The target is a MoaD/ThiS family protein from Chloroflexota.

Target sequence: MASGVAASGDEVCVMLVKVELLGDLGKSTEGGDKKVDIEVDEGITVGEVLERLGVTREQTWNAAMNGNLAYSTDIVTKDATLIVFPPIAGG

Starting minibinder sequence: SQYEMKARILWLMAQGYYRNLSPSGRRRLRRIYNAYKRIMSKPSLSKREIQRGNRLFLRFIRLAVRLQ

The two are predicted to dock like this:
């Protein structure tokens, strides 16, 4: 009757991601914070992190992960730093 | 390449920001852009040179957004 399945509750690896939201993007977060540290599960995408922080899908943004351009679908790396900034064209 | 894309982004941001900036603000952005381009135009880059290029890219972005 042992529940080996309960012991197989291997934790999803949690990682800390540092996010900086430039310009008015920080106004979308719950606290209005421009710099946020967030704990997330491995496998999360850049877009998903931003949605959790309140940056909506209707907003346009660009991101850099560890100094390199990143797309919404890119997987966030361990100990990543994300810098998120407004779109280039104001038009 | 990602380096060409970064340079294009910096140029486009500079165009938008240059129209609204003081001469000194435009000069600061241009200097960072030119330094980035000089490093990233090399046929091969060391790890240290790549890291410096990435820092210059972020410095430009932060300054451009601040001056906006």
């Amino acid at each position: 009757m042992a529940s080996g399945v309960a012991a197989s509750g291997d934790e999803v690896c949690v990682m800390l991601v540092k996010v900086e939201l430039l310009g008015d993007l920080g106004k979308s977060t719950e606290g209005g914070d421009k710099k946020v540290d967030i704990e997330v599960d491995e496998g999360i995408t850049v877009g998903e992190v931003l949605e959790r922080l309140g940056v909506t899908r209707e907003q346009t943004w660009n991101a850099a992960m560890n100094g390199n351009l990143a797309y919404s679908t890119d997987i966030v790396t361990k100990d990543a730093t994300l810098i998120v900034f407004p779109p280039i064209a104001g038009g | 390449s990602q380096y060409e894309m970064k340079a294009r982004i910096l140029w486009l941001m500079a165009q938008g920001y240059y129209r609204n900036l003081s001469p000194s603000g435009r000069r600061r952005l241009r200097r960072i852009y030119n330094a980035y381009k000089r490093i990233m135009s090399k046929p091969s880059l060391s790890k240290r040179e790549i890291q410096r290029g990435n820092r210059l890219f972020l410095r430009f972005i932060r300054l451009a957004v601040r001056l906006q």

All structures here are computed, and the effects on binding are estimates drawn from them, with no experiment to test them.

## Mutant 1

The binder takes p.Lys6Arg, p.Ile9Val and p.Val65Lys. Lys6 hydrogen-bonds to the target's Asn68 and Gly67 backbone, and joins Ile9 against target Leu69. Val65, in helix 3, rests on target Leu22 and Pro86.

By the model, this mutant is much less likely to bind, and it has no reliable placement. A charged lysine on a hydrophobic patch is a plausible culprit, though any of the mutations could contribute.

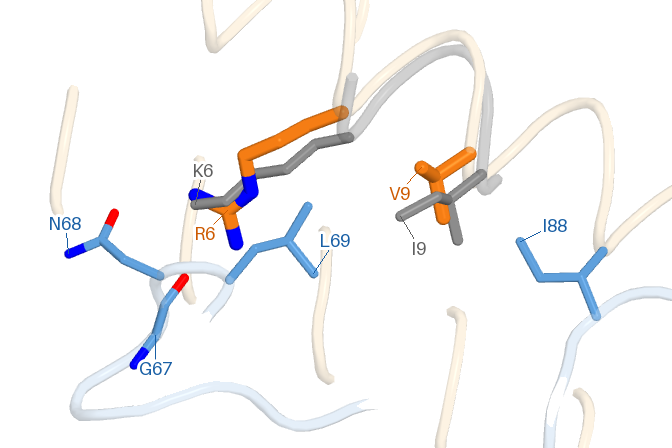
p.Lys6Arg and p.Ile9Val, overlaid on the earlier pose near target Gly67, Asn68, Leu69 and Ile88, with old side chains gray, new ones orange and target residues blue. In every panel, a dashed line is a polar contact in that particular model; only those that persist from model to model count as bonds in the text.

## Mutant 2

Next come p.Met13Arg, p.Phe57Gln and p.Leu58Val. The binder's Met13 touches target Ile88, Phe57 leans on Leu69, and Leu58 covers Gly67 and Ile83.

The model finds binding far less likely and cannot settle on a complex. Making Met13 and Phe57 polar while shortening Leu58 probably strips away too much hydrophobic contact.

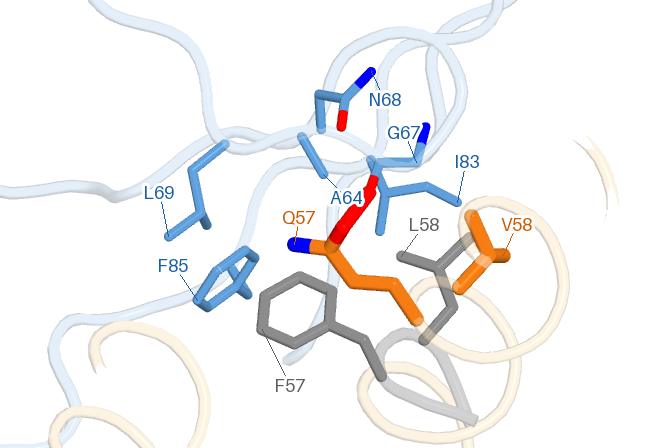
p.Phe57Gln and p.Leu58Val near target Gly67, Leu69 and Ile83.

## Mutant 3

On its own, p.Arg62Ala replaces the helix 3 arginine that forms a salt bridge with Glu20, on a target strand.

Binding becomes much less likely in the model, with no dependable pose. Alanine has neither charge nor reach, which suggests that the salt bridge helps anchor the binder.

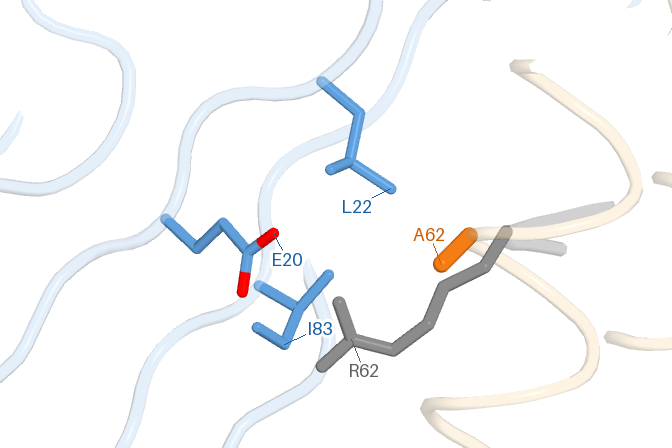
p.Arg62Ala beside target Glu20, Leu22 and Ile83.

## Mutant 4

This mutant combines p.Lys6Glu, p.Asn54Asp and p.Arg62Pro. The binder's Lys6 hydrogen-bonds to the target's Gly67–Asn68 loop, Asn54 lies against Gly67, and Arg62 pairs with Glu20.

The modelled chance of binding falls sharply, and the docking is uncertain. Proline removes the salt bridge and may distort helix 3, while the new acidic side chains cannot donate hydrogen bonds to the loop.

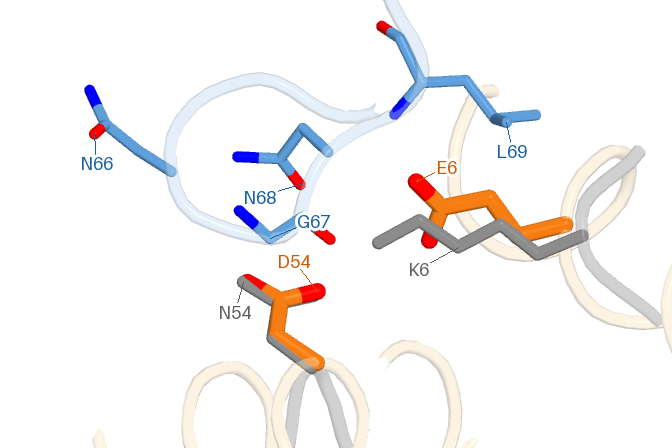
p.Lys6Glu and p.Asn54Asp, overlaid on the earlier pose near target Gly67, Asn68 and Leu69.

## Mutant 5

The mutations are p.Leu12Phe, p.Phe57Tyr and p.Arg62Leu. The original residues meet the target's Ile88, Leu69 and Glu20, respectively.

This design is far less likely to bind, according to the model, which offers no convincing arrangement. Losing the arginine's charge could be enough, so little can be said about the new aromatics.

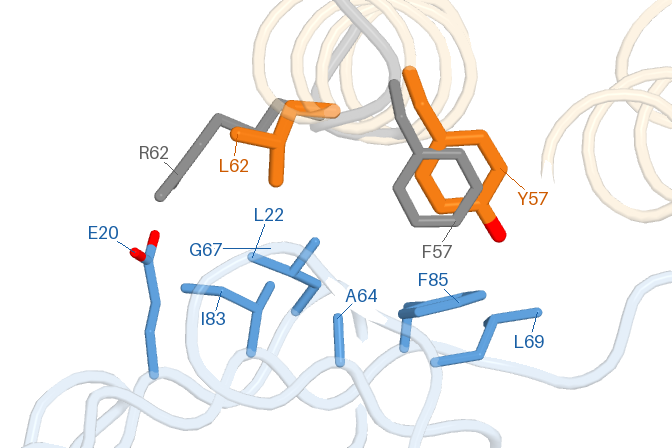
p.Arg62Leu and p.Phe57Tyr, overlaid on the earlier pose near target Glu20, Leu22, Leu69 and Phe85.

## Mutant 6

With p.Arg62His, the binder's partner for target Glu20 becomes a polar ring.

The model rates binding less likely, though the drop is smaller than with alanine. The pose is again unresolved. Histidine is shorter than arginine and mostly neutral, so it probably makes a poor substitute in a salt bridge.

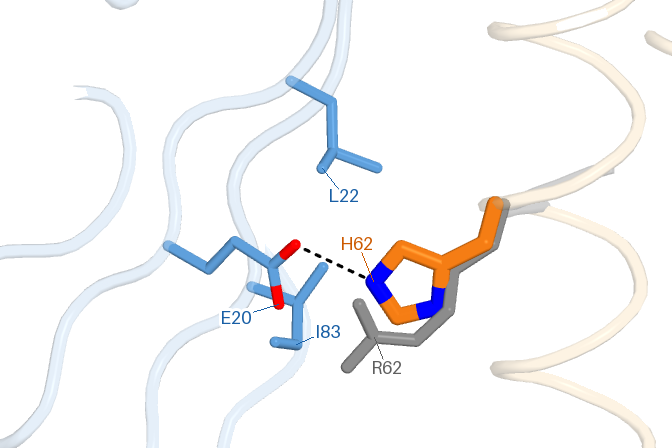
p.Arg62His beside target Glu20, Leu22 and Ile83.

## Mutant 7

Here p.Phe57Met swaps the binder's ring against target Leu69 for a flexible hydrophobic chain.

The result is less likely to bind, by the model, and cannot be placed with confidence. Hydrophobicity alone seems insufficient here; the ring's broad, rigid shape may matter.

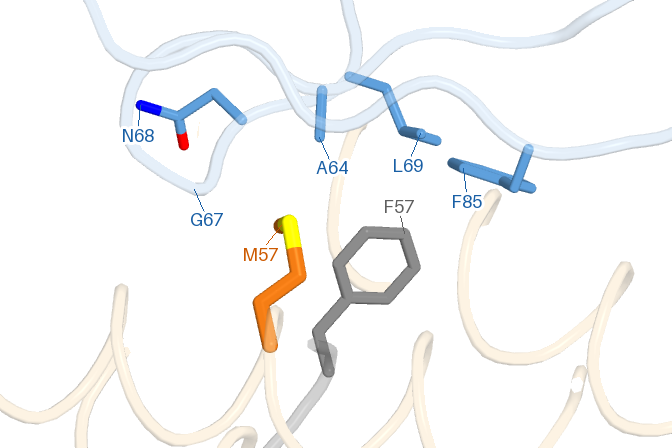
p.Phe57Met near target Gly67, Leu69 and Phe85.

## Mutant 8

The single mutation p.Tyr17His alters a helix 1 residue that has no lasting contact with the target.

By the model, binding is more likely, and this becomes the running best. His17 only grazes target Ala89, too little to explain the gain.

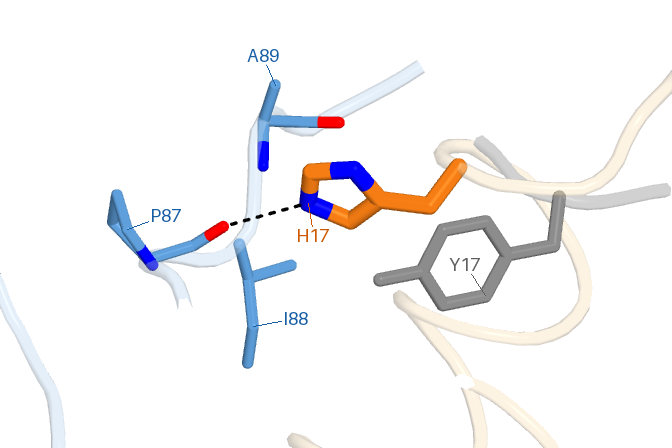
p.Tyr17His near target Pro87, Ile88 and Ala89.

## Mutant 9

The His17 design receives p.Ile9Arg, p.Leu12Ala and p.Glu49Asp. Its Ile9 touches target Leu69 and Ile88, Leu12 also meets Ile88, and Glu49 makes no regular contact.

The model judges this mutant much less likely to bind. The binder repositions: Arg9 keeps Leu69, but neither it nor Ala12 holds Ile88, which now meets binder Ala64. Asp49 stays out of contact, and binder Gln2 lets go of target Asn68 and Leu69. A looser grip by helix 1 may account for the loss.

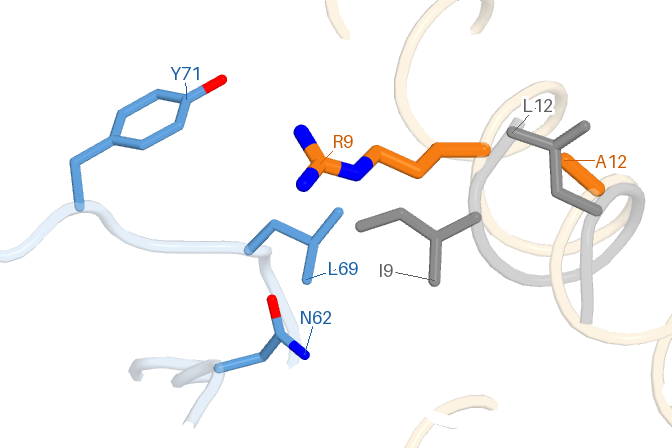
p.Ile9Arg and p.Leu12Ala near target Asn62, Leu69 and Tyr71, with the old binder overlaid on the new pose.

## Mutant 10

This mutant carries p.Met5Arg, p.Lys6Gln and p.His17Tyr. Binder Met5 brushes target Leu69 and Tyr71, Lys6 touches Leu69 and hydrogen-bonds to Gly67 and Asn68, and His17 skims Ala89.

Binding is less likely in the model. Arg5 hydrogen-bonds to Tyr71, Gln6 trades the lysine's bonds for one to the Leu69 backbone, and Tyr17 still skims Ala89. Binder Gln2 no longer nestles against Leu69. Undoing the helpful histidine may outweigh the new bonds.

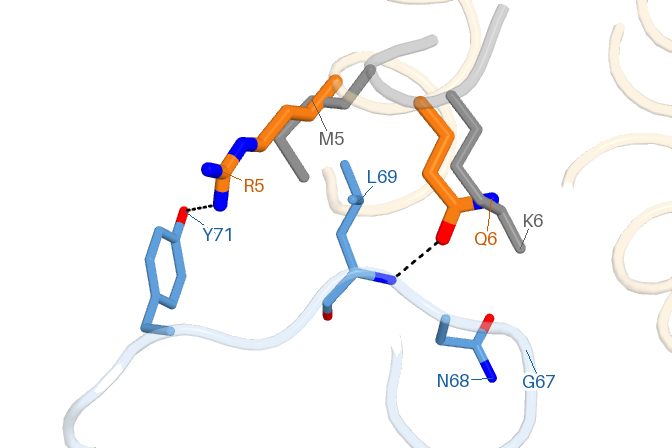
p.Lys6Gln and p.Met5Arg near target Gly67, Asn68, Leu69 and Tyr71.

## Mutant 11

Now p.Gln2Met, p.Ile9Phe and p.Arg62Leu arrive together. Binder Gln2 lies along target Asn68 and Leu69, hydrogen-bonding to the latter's backbone. Ile9 touches Leu69 and Ile88, while Arg62 pairs with Glu20 and rests on Leu22.

The model makes binding far less likely and yields no trustworthy complex. Leucine might suit Leu22, but it cannot pair with Glu20, and that loss could mask whatever the other mutations do.

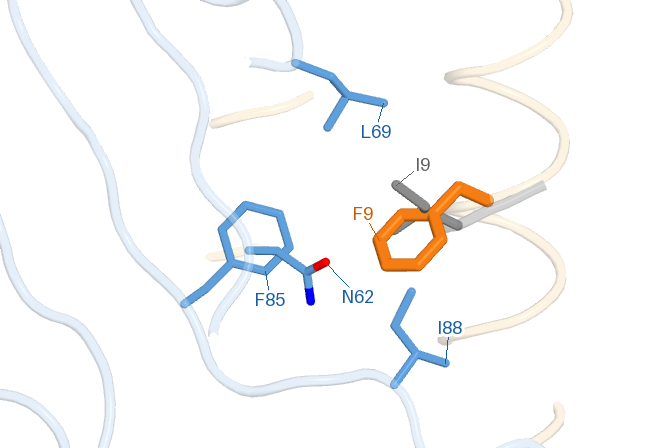
p.Ile9Phe, overlaid on the earlier pose near target Asn62, Leu69, Phe85 and Ile88.

## Mutant 12

The binder takes p.Leu12Ala, p.Lys37Glu and p.Phe60Ile. Leu12 sits against target Ile88, whereas Lys37 in helix 2 and Phe60 in helix 3 have no consistent target contact.

This mutant is more likely to bind, by the model, so all three mutations join His17 in the running best. Ala12 lightly touches Ile88 and Ala89, while Glu37 and Ile60 remain off the interface. Binder Ile9 gains target Phe85, although Lys6 loses its bond to Asn68 and Leu58 leaves Gly67. The helices may be seated a little differently, but no single mutation can take the credit.

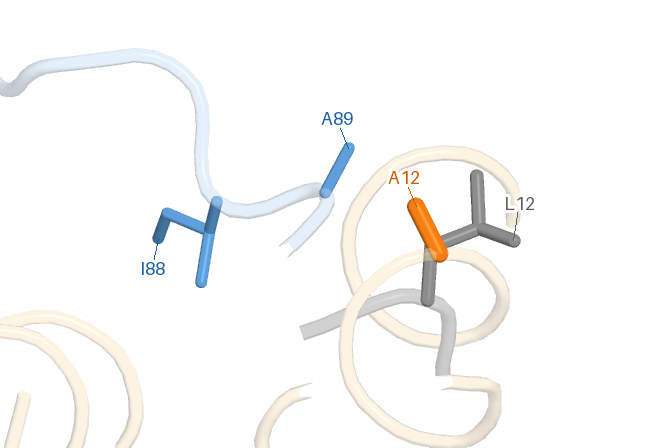
p.Leu12Ala beside target Ile88 and Ala89.

## Mutant 13

Next are p.Lys6Arg, p.Leu58Asp and p.Val65Ile. Binder Lys6 holds the target's Gly67 backbone and touches Leu69, Leu58 meets Ile83, and Val65 covers Leu22 and Pro86.

The modelled likelihood of binding drops steeply, leaving no clear pose. Aspartate against hydrophobic Ile83 is the obvious suspect, though the milder swaps are not tested separately.

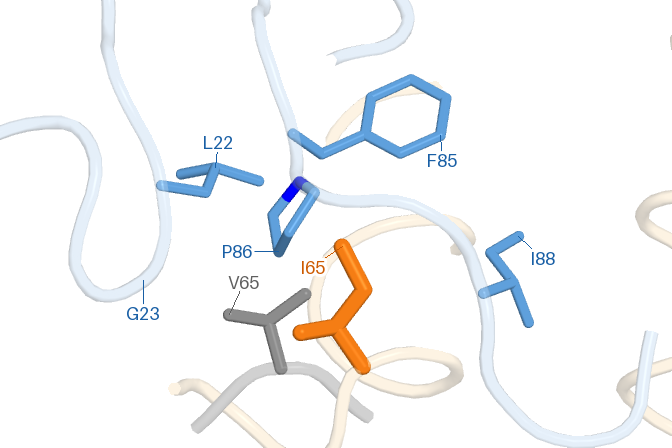
p.Val65Ile near target Leu22, Phe85 and Pro86.

## Mutant 14

Alone, p.Arg62Ile puts a branched hydrophobic residue where the binder forms its salt bridge with target Glu20.

The model considers binding much less likely and finds no firm placement. As with alanine and histidine, the missing long, positive side chain is the simplest explanation.

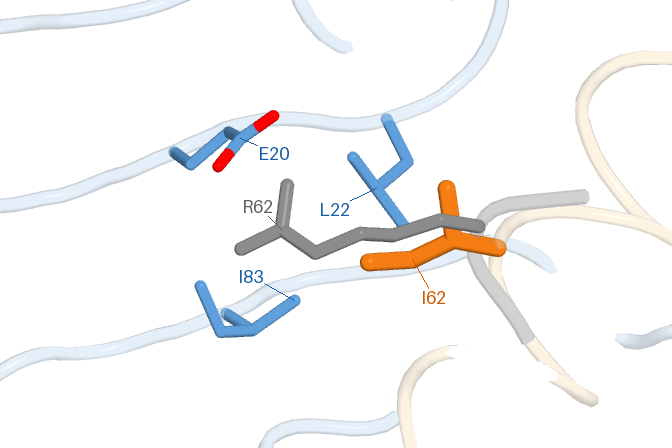
p.Arg62Ile, overlaid on the earlier pose beside target Glu20, Leu22 and Ile83.

## Mutant 15

This time p.Ile9Arg comes by itself, replacing a binder side chain that contacts target Leu69 and Phe85.

By the model, the mutant is far less likely to bind, and its position is uncertain. In this setting, arginine probably disrupts a hydrophobic contact without finding a polar partner in return.

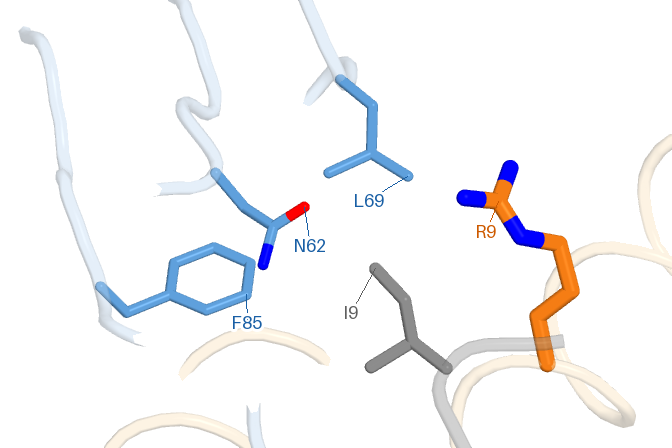
p.Ile9Arg, overlaid on the earlier pose near target Asn62, Leu69 and Phe85.

## Mutant 16

The mutations are p.Gln2Glu, p.Ala12Leu and p.His17Tyr. Binder Gln2 touches target Asn68 and hydrogen-bonds to the Leu69 backbone. Ala12 brushes Ile88 and Ala89, and His17 now rests on Ile88.

Binding is much less likely in the model, with no well-defined complex. Glutamate lacks glutamine's hydrogen-bond donor, and the restored larger residues may crowd Ile88. Their effects cannot be separated.

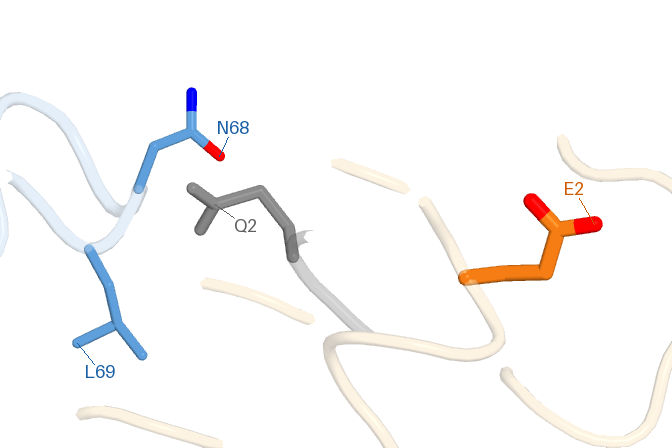
p.Gln2Glu, overlaid on the earlier pose beside target Asn68 and Leu69.

## Mutant 17

This mutant combines p.Gln2Met, p.Ile9Arg and p.Tyr36Gly. Binder Gln2 holds target Asn68 and Leu69, Ile9 contacts Leu69 and Phe85, and Tyr36 in helix 2 has no persistent target contact.

The model finds it far more likely to bind, and it becomes the running best. The binder settles into a new position, with Met2 and Gly36 out of contact. Arg9 lies along Leu69 and hydrogen-bonds to target Tyr71. Binder Tyr3 meets Asn68, Leu10 takes up Phe85, and Lys6 switches its backbone bond from Gly67 to Leu69. Binder Met5 leaves Leu69, and Met13 leaves Ile88.

Since p.Ile9Arg alone hurts this same parent, the gain appears to need one or both companion mutations. They may let helix 1 move so that arginine finds a partner while Leu10 covers the hydrophobic surface.

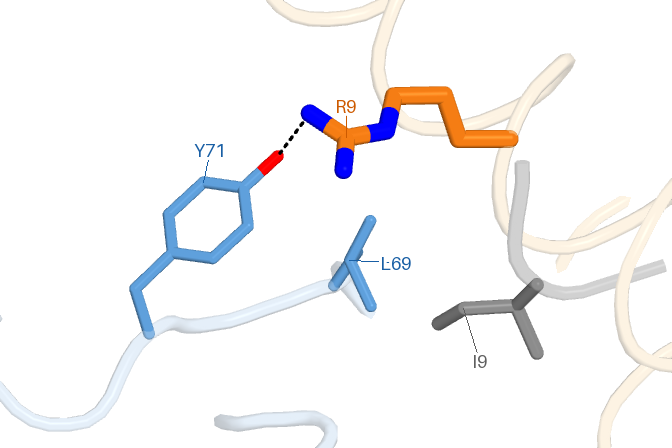
p.Ile9Arg beside target Leu69 and Tyr71, with the old binder overlaid on the new pose.

## What this target wants

Mutant 17 is the best design overall, with a confidently modelled interface and a much higher predicted likelihood of binding than the start. It carries p.Gln2Met, p.Ile9Arg, p.Leu12Ala, p.Tyr17His, p.Tyr36Gly, p.Lys37Glu and p.Phe60Ile.

Final sequence: SMYEMKARRLWAMAQGHYRNLSPSGRRRLRRIYNAGERIMSKPSLSKREIQRGNRLFLRIIRLAVRLQ

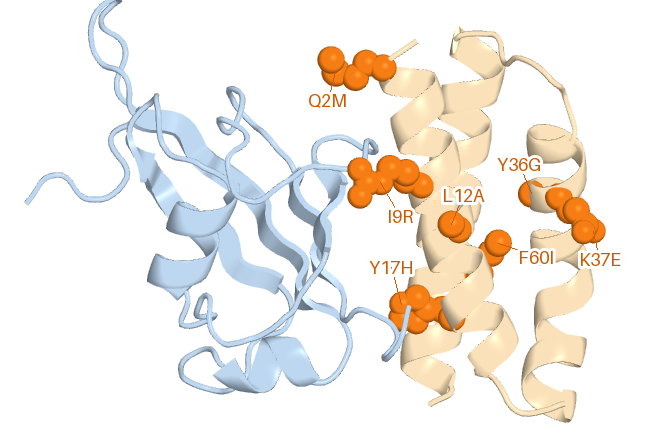
The final complex, with the target pale blue, the binder pale orange and side chains that differ from the start as orange spheres.

The predictions favor hydrophobic cover for the target's strands and the neighboring Pro86. Binder Leu10, Met13 and Ile61 gather on target Phe85, Leu58 meets Ala64 and Gly67, and Val65 covers Leu22 and Pro86. Beside them, binder Arg62 pairs with target Glu20, the best-supported requirement of all.

The target's loops suit side chains that combine close contact with hydrogen bonding. Binder Lys6 lies against Leu69 and bonds to its backbone, Arg9 reaches Tyr71, and Asn54 bonds to Gly67 and Asn68, with Tyr3 alongside. Binder His17, favored over tyrosine, bonds to the Pro86 backbone and joins Asn20 against Ile88.

The predictions argue against replacing binder Arg62, trading Phe57 for methionine in the starting pose and, more tentatively, putting charges at positions 58 or 65. Arginine at position 9 is favored only with its companion mutations, in the pose where it reaches target Tyr71.